The target is MraZ, a bacterial transcriptional regulator. Its binding site is a stretch of helical surface together with the neighbouring strands and loops.

Target sequence: MTPVSTNGQIFYNSLYRHGVDDKRRVQIPAKWRPESGEIQFTLIIWPRGGQRDACLLALPPEQWAALVEKLKAMPLADPKAEALRRLVGTKSDQVALDKVGRICIPESMAKAAAIDREAVLVGLVDRFQIWNPERYDSVSTFDEQLTTEAFQLI

The starting design is a 70-residue helical minibinder: NNNSSGASALLQSIKQIIRDLAKNIQENKGLTKEERVYQLDALLWLAGFFTDDEELIELVRKAYEKAKAQ

Modelled complex:
Amino acid sequence: MTPVSTNGQIFYNSLYRHGVDDKRRVQIPAKWRPESGEIQFTLIIWPRGGQRDACLLALPPEQWAALVEKLKAMPLADPKAEALRRLVGTKSDQVALDKVGRICIPESMAKAAAIDREAVLVGLVDRFQIWNPERYDSVSTFDEQLTTEAFQLI
Amino acid sequence: NNNSSGASALLQSIKQIIRDLAKNIQENKGLTKEERVYQLDALLWLAGFFTDDEELIELVRKAYEKAKAQ
Repeated sequence: MTPVSTNGQIFYNSLYRHGVDDKRRVQIPAKWRPESGEIQFTLIIWPRGGQRDACLLALPPEQWAALVEKLKAMPLADPKAEALRRLVGTKSDQVALDKVGRICIPESMAKAAAIDREAVLVGLVDRFQIWNPERYDSVSTFDEQLTTEAFQLI
Repeated sequence: NNNSSGASALLQSIKQIIRDLAKNIQENKGLTKEERVYQLDALLWLAGFFTDDEELIELVRKAYEKAKAQ
């Protein structure tokens, strides 16, 4: 039958808990990896909701390219646009899958996100996050309380 | 830990830059309608990274919708 071209689009569904080795390597779930096994993610230090706790936001190549395109759309002469590009550039790093489907988290990012021996990988459909487990449990409890309060107002 | 404090300060700086850009783009009389809409649409996409900050997103969305209605 006529072959259907898949555009290689990956959806980052679900939540996974994986160990982190002493070289800061963490397994990326098989469903989040391209069939070729080759991909670079861009990690960005990402504090949530103005709290001091940070996670790592992981952008696949198409999301990183989209971010770059939007940054380029900003007015070139505006010092705020330059500052935004500088902040994004200096607070991000690219990491590649290794042959067994792991990434190596840069040491400064692991420290900022308090990632030590275990990480929670949280799917956001078109990107994912990497969390310290205790931080994530705290955040998910807060989100649940907020949802409950909203239902009480109805 | 200075890294955690620095990350929170970075986030607040990015949000403030987005607010400032929305204002600057709205007030730039040298832009055509099409250029203003294009820049605000891109800024709205960037603001969408802050899914838990509805005020920031709405601020940029209102600027975008106003530019479209010109």

All structures and changes in binding described here are computed, and none has been confirmed by measurement. Substitutions are always in the binder. Each variant is made from, and compared with, the working design, meaning the best design up to that point.

In comparison to the working design, the binder carrying Glu34→Ala shows essentially no change in predicted affinity. Neither side chain makes a lasting contact with MraZ from this position in helix 2, so removing the charge probably leaves the interface alone. The substitution is not kept.

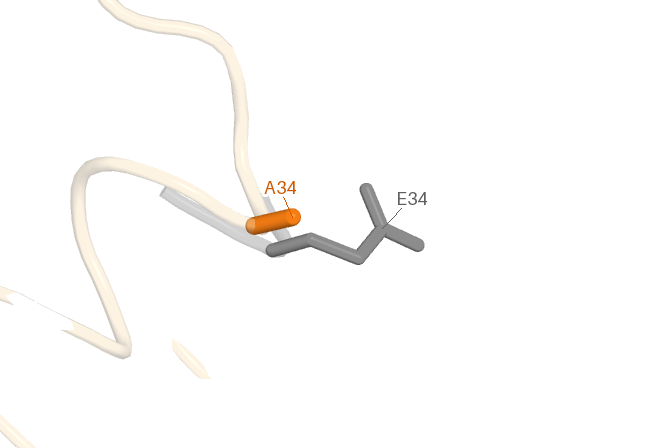
Glu34→Ala, with no target residue near enough to draw; close-ups show the old side chain in gray, the new in orange and target residues in blue. Only one of the repeated predictions is pictured each time, with dashes for its possible hydrogen bonds; the text goes by what most predictions agree on, which may be fewer bonds.

Once Ala42→Leu is in the sequence, predicted affinity is much lower. Ala42, in helix 2, lies against the target's Lys70, whereas the leucine variant has no reliably modelled binding position. The helix probably passes too close to MraZ here to fit a larger side chain. Alanine stays.

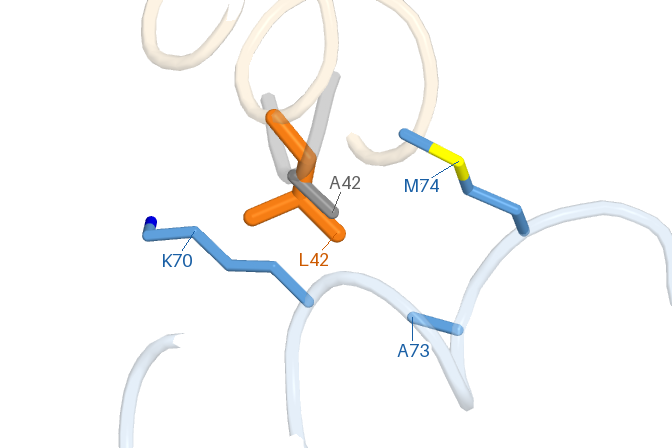
Ala42→Leu beside target residues Lys70, Ala73 and Met74.

Let's talk about Tyr38→Trp/Ala42→Val. The pair is predicted to hurt binding badly and is dropped. In helix 2, Tyr38 rests on the target's Ala73 and Ala42 on its Lys70, but the variant's placement is uncertain. Both replacements add bulk, and valine is also less suited to a helix than alanine. Crowding at position 42 would fit the leucine result, though tryptophan could be responsible too.

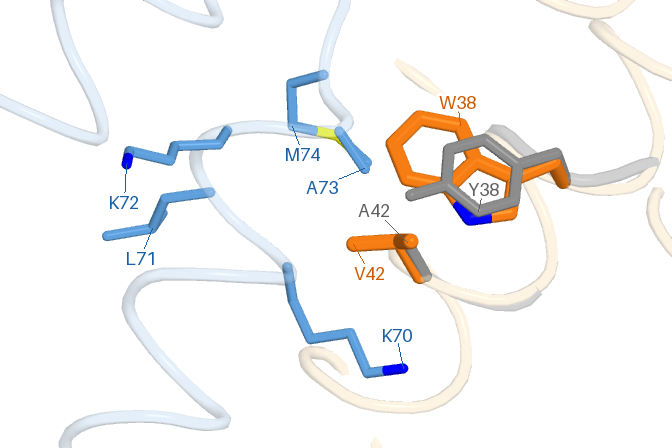
Tyr38→Trp/Ala42→Val overlaid on the earlier design's pose, with target residues Lys70 to Met74.

Compared with the working design, the binder carrying Leu11→Gln/Phe49→Lys shows a predicted loss of affinity. Leu11, in helix 1, touches the target's Pro47, while Phe49, in helix 2, sits against its Trp46, Leu57 and Arg127. No dependable complex emerges for the variant. Polar side chains plausibly suit these largely nonpolar surfaces poorly, and lysine may be repelled by Arg127, but the two effects cannot be separated. Neither substitution is kept.

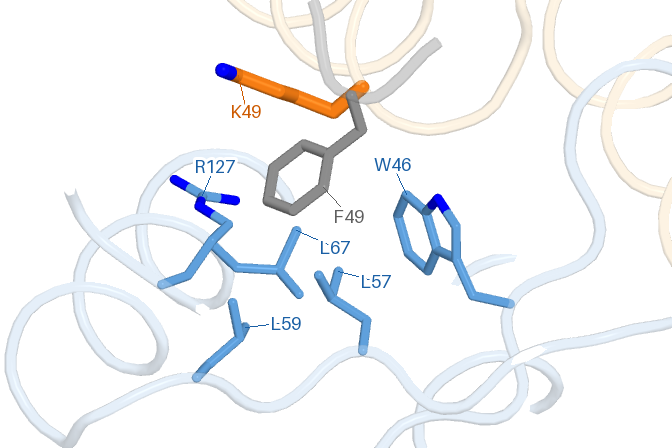
Phe49→Lys among target residues Trp46, Leu57, Leu59, Leu67 and Arg127.

With Phe50→Val in the sequence, affinity is predicted to be higher. Both side chains reach from helix 2 to the target's Trp46, so the contact stays hydrophobic while the residue shrinks. The contacts do not explain the gain. This variant becomes the working design.

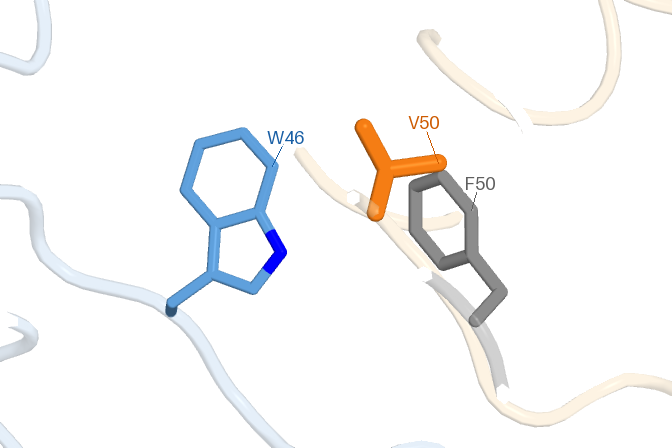
Phe50→Val next to the target's Trp46, with the two binders superimposed.

Next is Asn24→Asp/Phe49→Leu, which is predicted to weaken binding greatly. Asn24, in helix 1, hydrogen-bonds to the target's Asp78. Aspartate instead puts one negative charge beside another, and although it forms a salt bridge with the target's Lys80, the binder's Asp20 loses its own bridge to that lysine.

Phe49 in the working design touches the target's Trp46, Leu57, Leu59, Leu67 and Arg127, of which leucine retains only Trp46. The binder's Ile17 also loses contact with the target's Ala83. Repulsion and thinner packing are both plausible causes, and the pair is discarded.

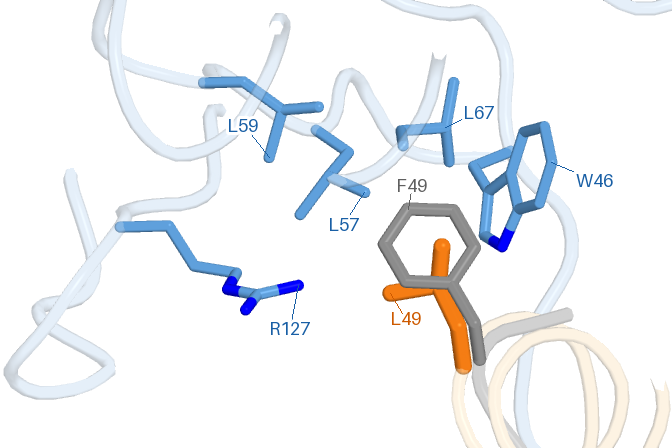
Phe49→Leu with target residues Trp46, Leu57, Leu59, Leu67 and Arg127.

Relative to the working design, the binder carrying Asn3→Leu/Gln39→Val shows a large predicted loss of affinity. Asn3, in the N-terminal loop, only grazes the target's Lys111, while Gln39, in helix 2, leans on its Pro75. The variant cannot be placed with confidence. Short, branched valine may fail to replace glutamine's reach, but neither substitution is tested alone. Both are dropped.

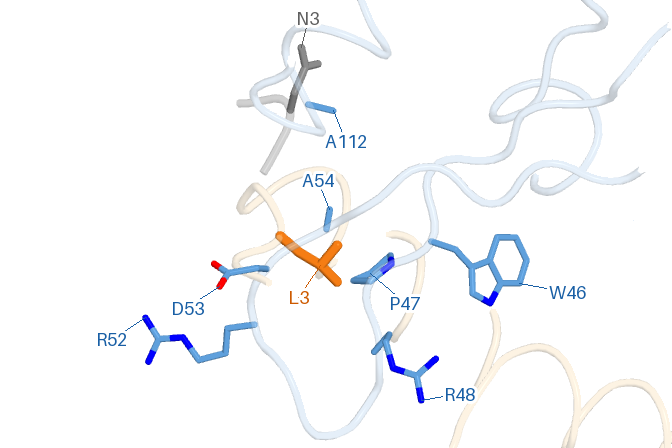
Asn3→Leu overlaid on the earlier design's pose, near target residues including Trp46, Pro47, Arg48 and Asp53.

Once Ile17→Leu is in the sequence, computed affinity falls sharply. Ile17, in helix 1, nestles against the target's Lys80, Ala83 and Leu84, and the leucine variant has no well-defined bound position. The two side chains are equal in size but branch at different carbons, which suggests that shape matters here. Isoleucine stays.

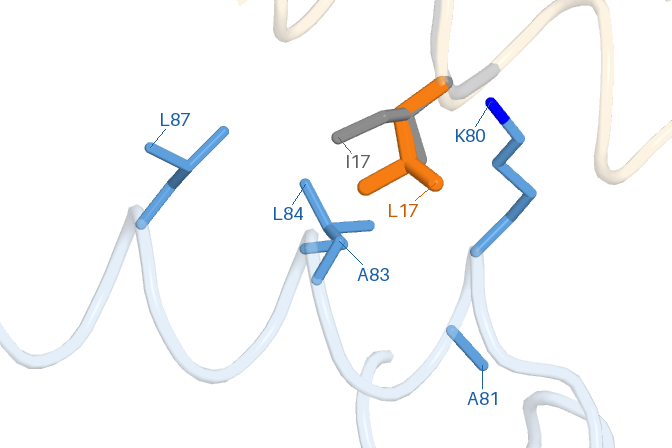
Ile17→Leu overlaid on the earlier design's pose, with target residues Lys80, Ala81, Ala83, Leu84 and Leu87.

Consider Ile17→Ala. It is predicted to hurt binding severely and is not kept. Again the modelled complex is unreliable. A methyl group probably cannot fill the space that isoleucine occupies against the target's Lys80, Ala83 and Leu84. Taken with leucine, this suggests that the position needs both isoleucine's volume and its shape.

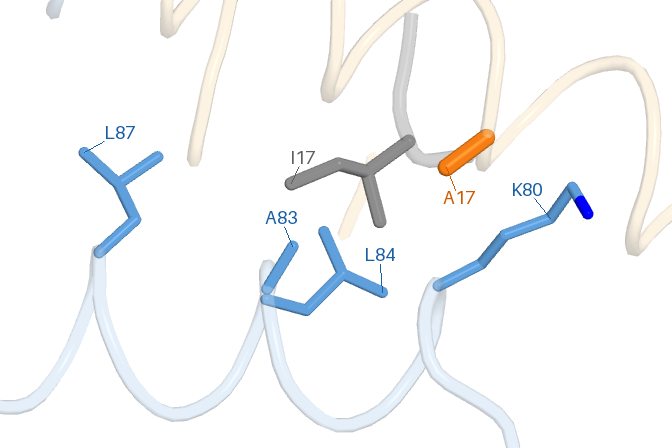
Ile17→Ala facing target residues Lys80, Ala83, Leu84 and Leu87.

In comparison to the working design, the binder carrying Ser8→Glu/Ile14→Leu shows a predicted gain in affinity. Both positions are in helix 1. Position 8 is peripheral, with serine brushing the target's Pro47 and glutamate its Gly50. At position 14, the hydrophobic contact shifts from the target's Leu84 to its Leu87. A better fit there could contribute, as could the greater helix propensity of both new residues, but neither substitution can take the credit alone. Both are carried forward.

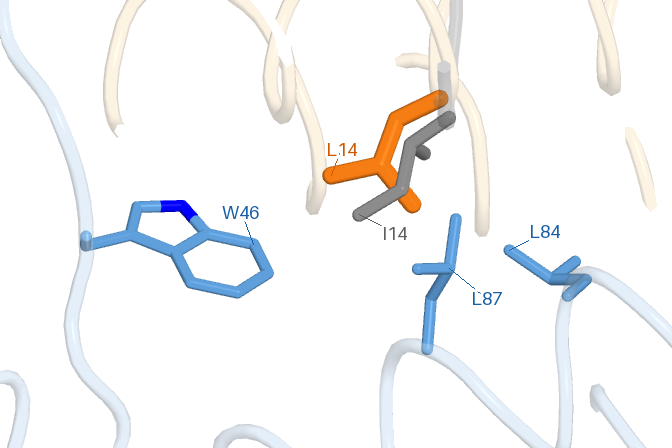
Ile14→Leu near target residues Trp46, Leu84 and Leu87.

Once Gly48→Glu/Val50→Phe is in the sequence, affinity is expected to be higher. In helix 2, Gly48 has no stable contact, whereas Glu48 makes a backbone hydrogen bond with the target's Arg48. Replacing glycine may also steady the helix. Val50 by now only skims the target's Trp46, while the restored phenylalanine lies against its Trp46, Leu67 and Val88.

Phenylalanine lost to valine earlier, so its value may depend on the surrounding substitutions, or Glu48 may supply the gain. The pair joins the working design.

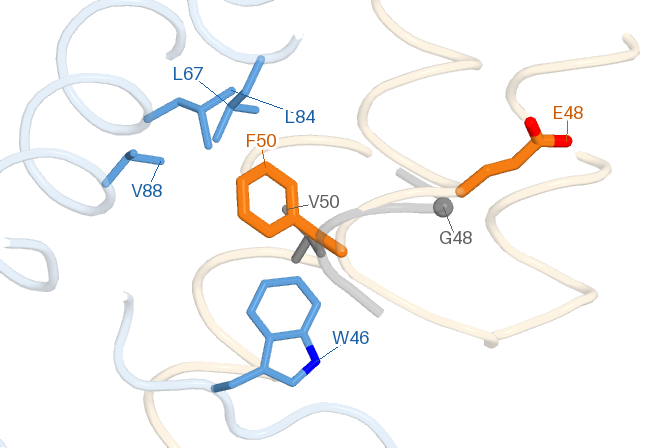
Gly48→Glu/Val50→Phe with target residues Trp46, Leu67, Leu84 and Val88.

Let's talk about Ser5→Thr/Lys23→Gly. The pair makes no appreciable difference to predicted binding and is not adopted. Position 5, in the N-terminal loop, and position 23, in helix 1, have no persistent contact with MraZ before or after, which probably accounts for the tolerance.

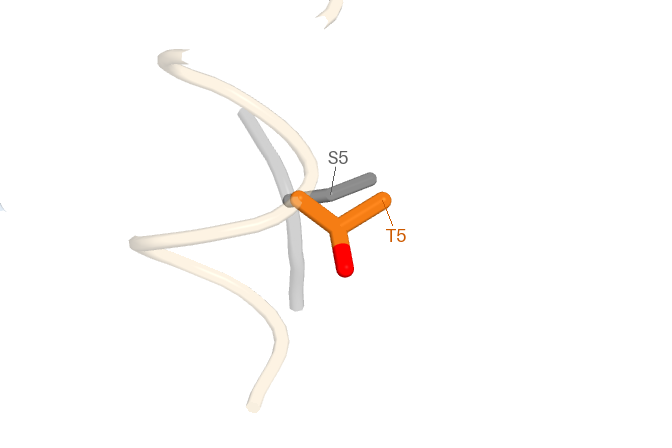
Ser5→Thr, with no target residue close enough to show.

Against the working design, the binder carrying Glu27→Lys shows about the same predicted affinity. The charge on this helix 1 position reverses, but neither side chain engages the target, so there is apparently no interaction to gain or lose. Glutamate stays.

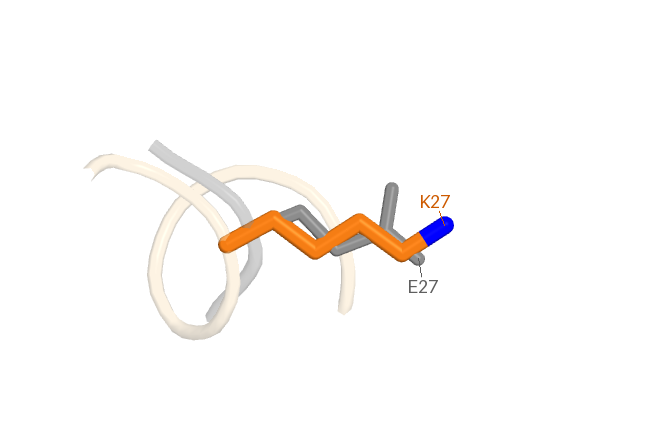
Glu27→Lys, with no target residue within drawing range.

With Lys23→Gly alone in the sequence, predicted affinity is essentially unchanged. Neither residue holds a contact with MraZ, matching the result alongside Ser5→Thr. Glycine generally destabilizes helices, but no such cost is evident here. Lysine is retained.

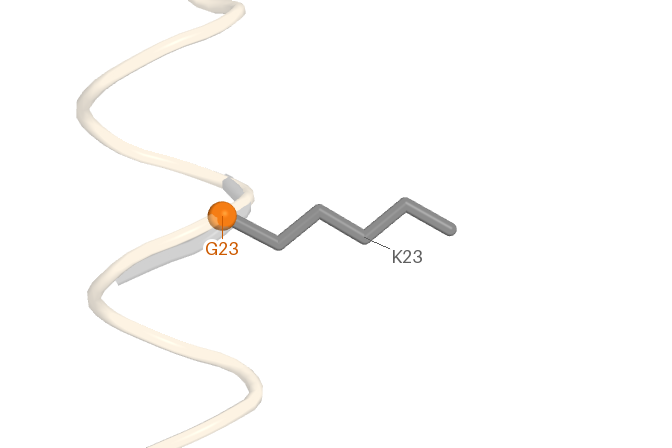
Lys23→Gly, with no target residue near enough to include.

Now take Phe49→Asn. It is predicted to hurt binding greatly and is discarded. The ring's contacts with the target's Trp46 and Leu67 give way to a hydrogen bond with its Arg127. The binder's Asp52 also gains a hydrogen bond to the backbone of the target's Gly49, but the binder's Ala7, Leu21 and Phe50 lose their respective contacts with the target's Pro47, Met74 and Val88.

The new polar bonds apparently cannot make up for the lost hydrophobic packing. This variant isolates position 49, and it agrees with the paired lysine and leucine results in pointing to a need for a large nonpolar ring.

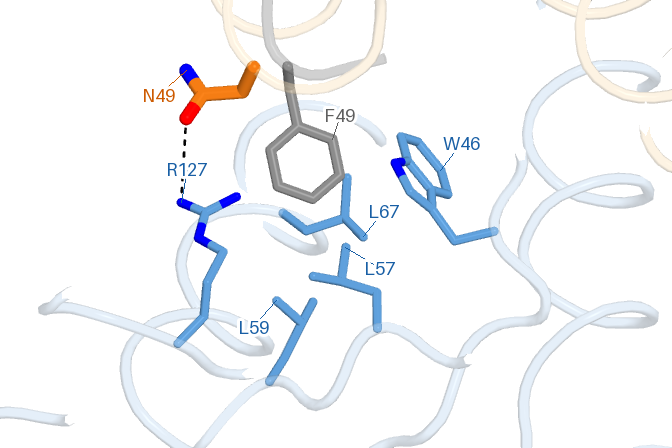
Phe49→Asn among target residues Trp46, Leu57, Leu59, Leu67 and Arg127.

In comparison to the current working design, the binder carrying Glu34→Ala shows no real change in predicted affinity. As in the starting design, this helix 2 position stays out of the interface with either residue. Glutamate remains.

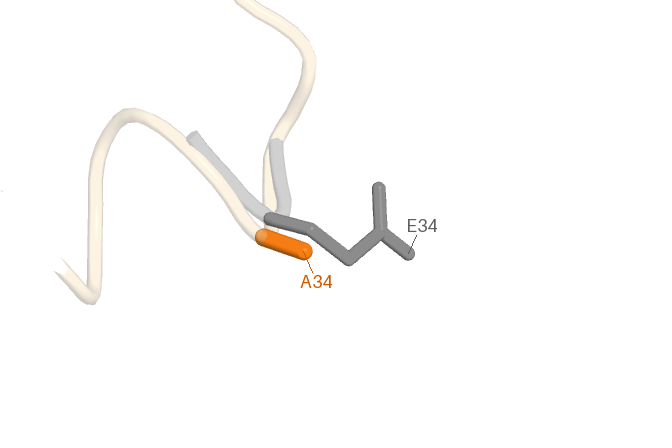
Glu34→Ala, with no target residue close enough to appear.

Once Ser13→Ala/Lys62→Gln is in the sequence, computed affinity stays about level. Serine and alanine at position 13, in helix 1, both just graze the target's Leu87, and position 62, in helix 3, holds no contact either way. With the interface little altered, the pair is not taken up.

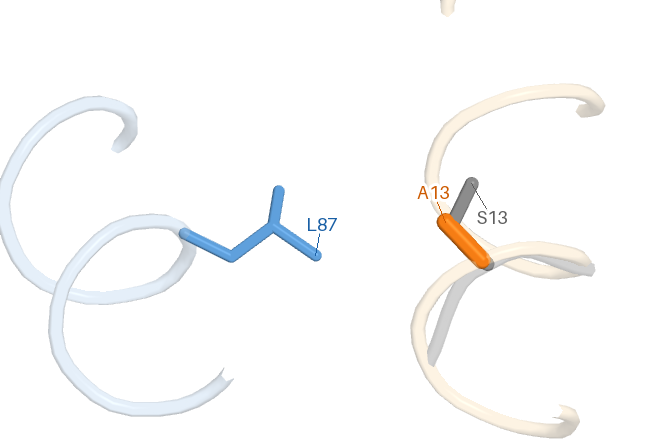
Ser13→Ala beside the target's Leu87.

Let's talk about Trp45→Leu/Phe50→His. The pair is predicted to weaken binding drastically and is not kept. In helix 2, Trp45 covers the target's Ala66, Leu67 and Lys70, and Phe50 meets its Trp46, Leu67 and Val88. No trustworthy complex is obtained for the variant. Leucine offers less surface than tryptophan and histidine is more polar than phenylalanine, so either or both could undermine the packing around the target's Leu67.

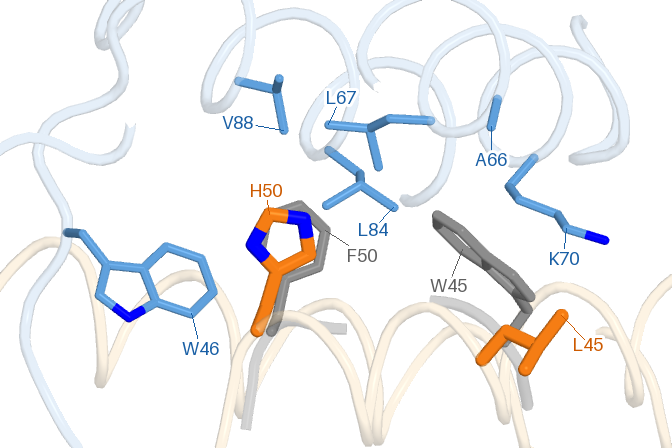
Trp45→Leu/Phe50→His with target residues Trp46, Ala66, Leu67, Lys70, Leu84 and Val88.

The best design overall is the starting sequence with Ser8→Glu/Ile14→Leu/Gly48→Glu, position 50 having returned to phenylalanine. It is predicted to bind far better than the starting design, and its interface is modelled with confidence.

Final sequence: NNNSSGAEALLQSLKQIIRDLAKNIQENKGLTKEERVYQLDALLWLAEFFTDDEELIELVRKAYEKAKAQ

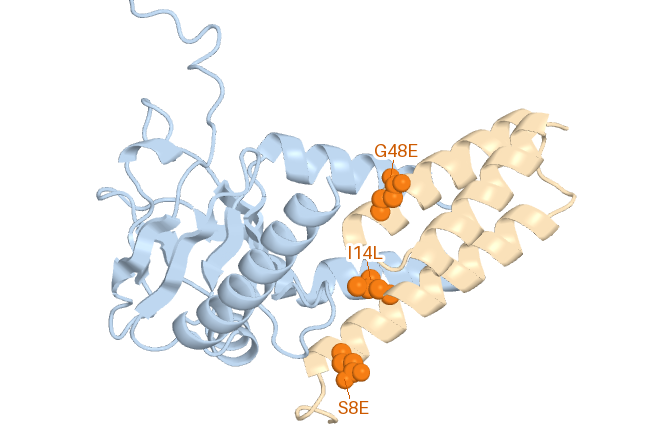
The final complex, with the target in pale blue, the binder in pale orange and side chains that differ from the start as orange spheres.

For MraZ, the predictions favor a closely fitted, mostly hydrophobic face built from two helices. On binder helix 1, they favor isoleucine at 17, against the target's Lys80, Ala83 and Leu84. Leu10, Leu11, Leu14, Leu21 and Ile25 extend that face, though none is tested alone. On helix 2, they favor a small residue at 42 and phenylalanine at 49, against the target's Trp46 and Leu67. The binder's Trp45, Leu46 and a nonpolar residue at 50 complete the patch, with phenylalanine at 50 preferred in combination with Glu48.

Polar contacts border this face. The binder's Asp20 pairs with the target's Lys80 and its Asn24 with the target's Asp78, while its Glu48 and Thr51 make backbone hydrogen bonds with the target's Arg48.

The predictions argue against enlarging binder position 42, shrinking or reshaping 17, and trading the ring at 49 for a polar side chain. Less certainly, since the evidence comes from pairs, they disfavor a negative charge at 24, smaller or more polar residues at 11 and 45, histidine at 50, and changes to Tyr38 or Gln39. Positions 5, 13, 23, 27, 34 and 62 tolerate the substitutions tried, with no predicted gain.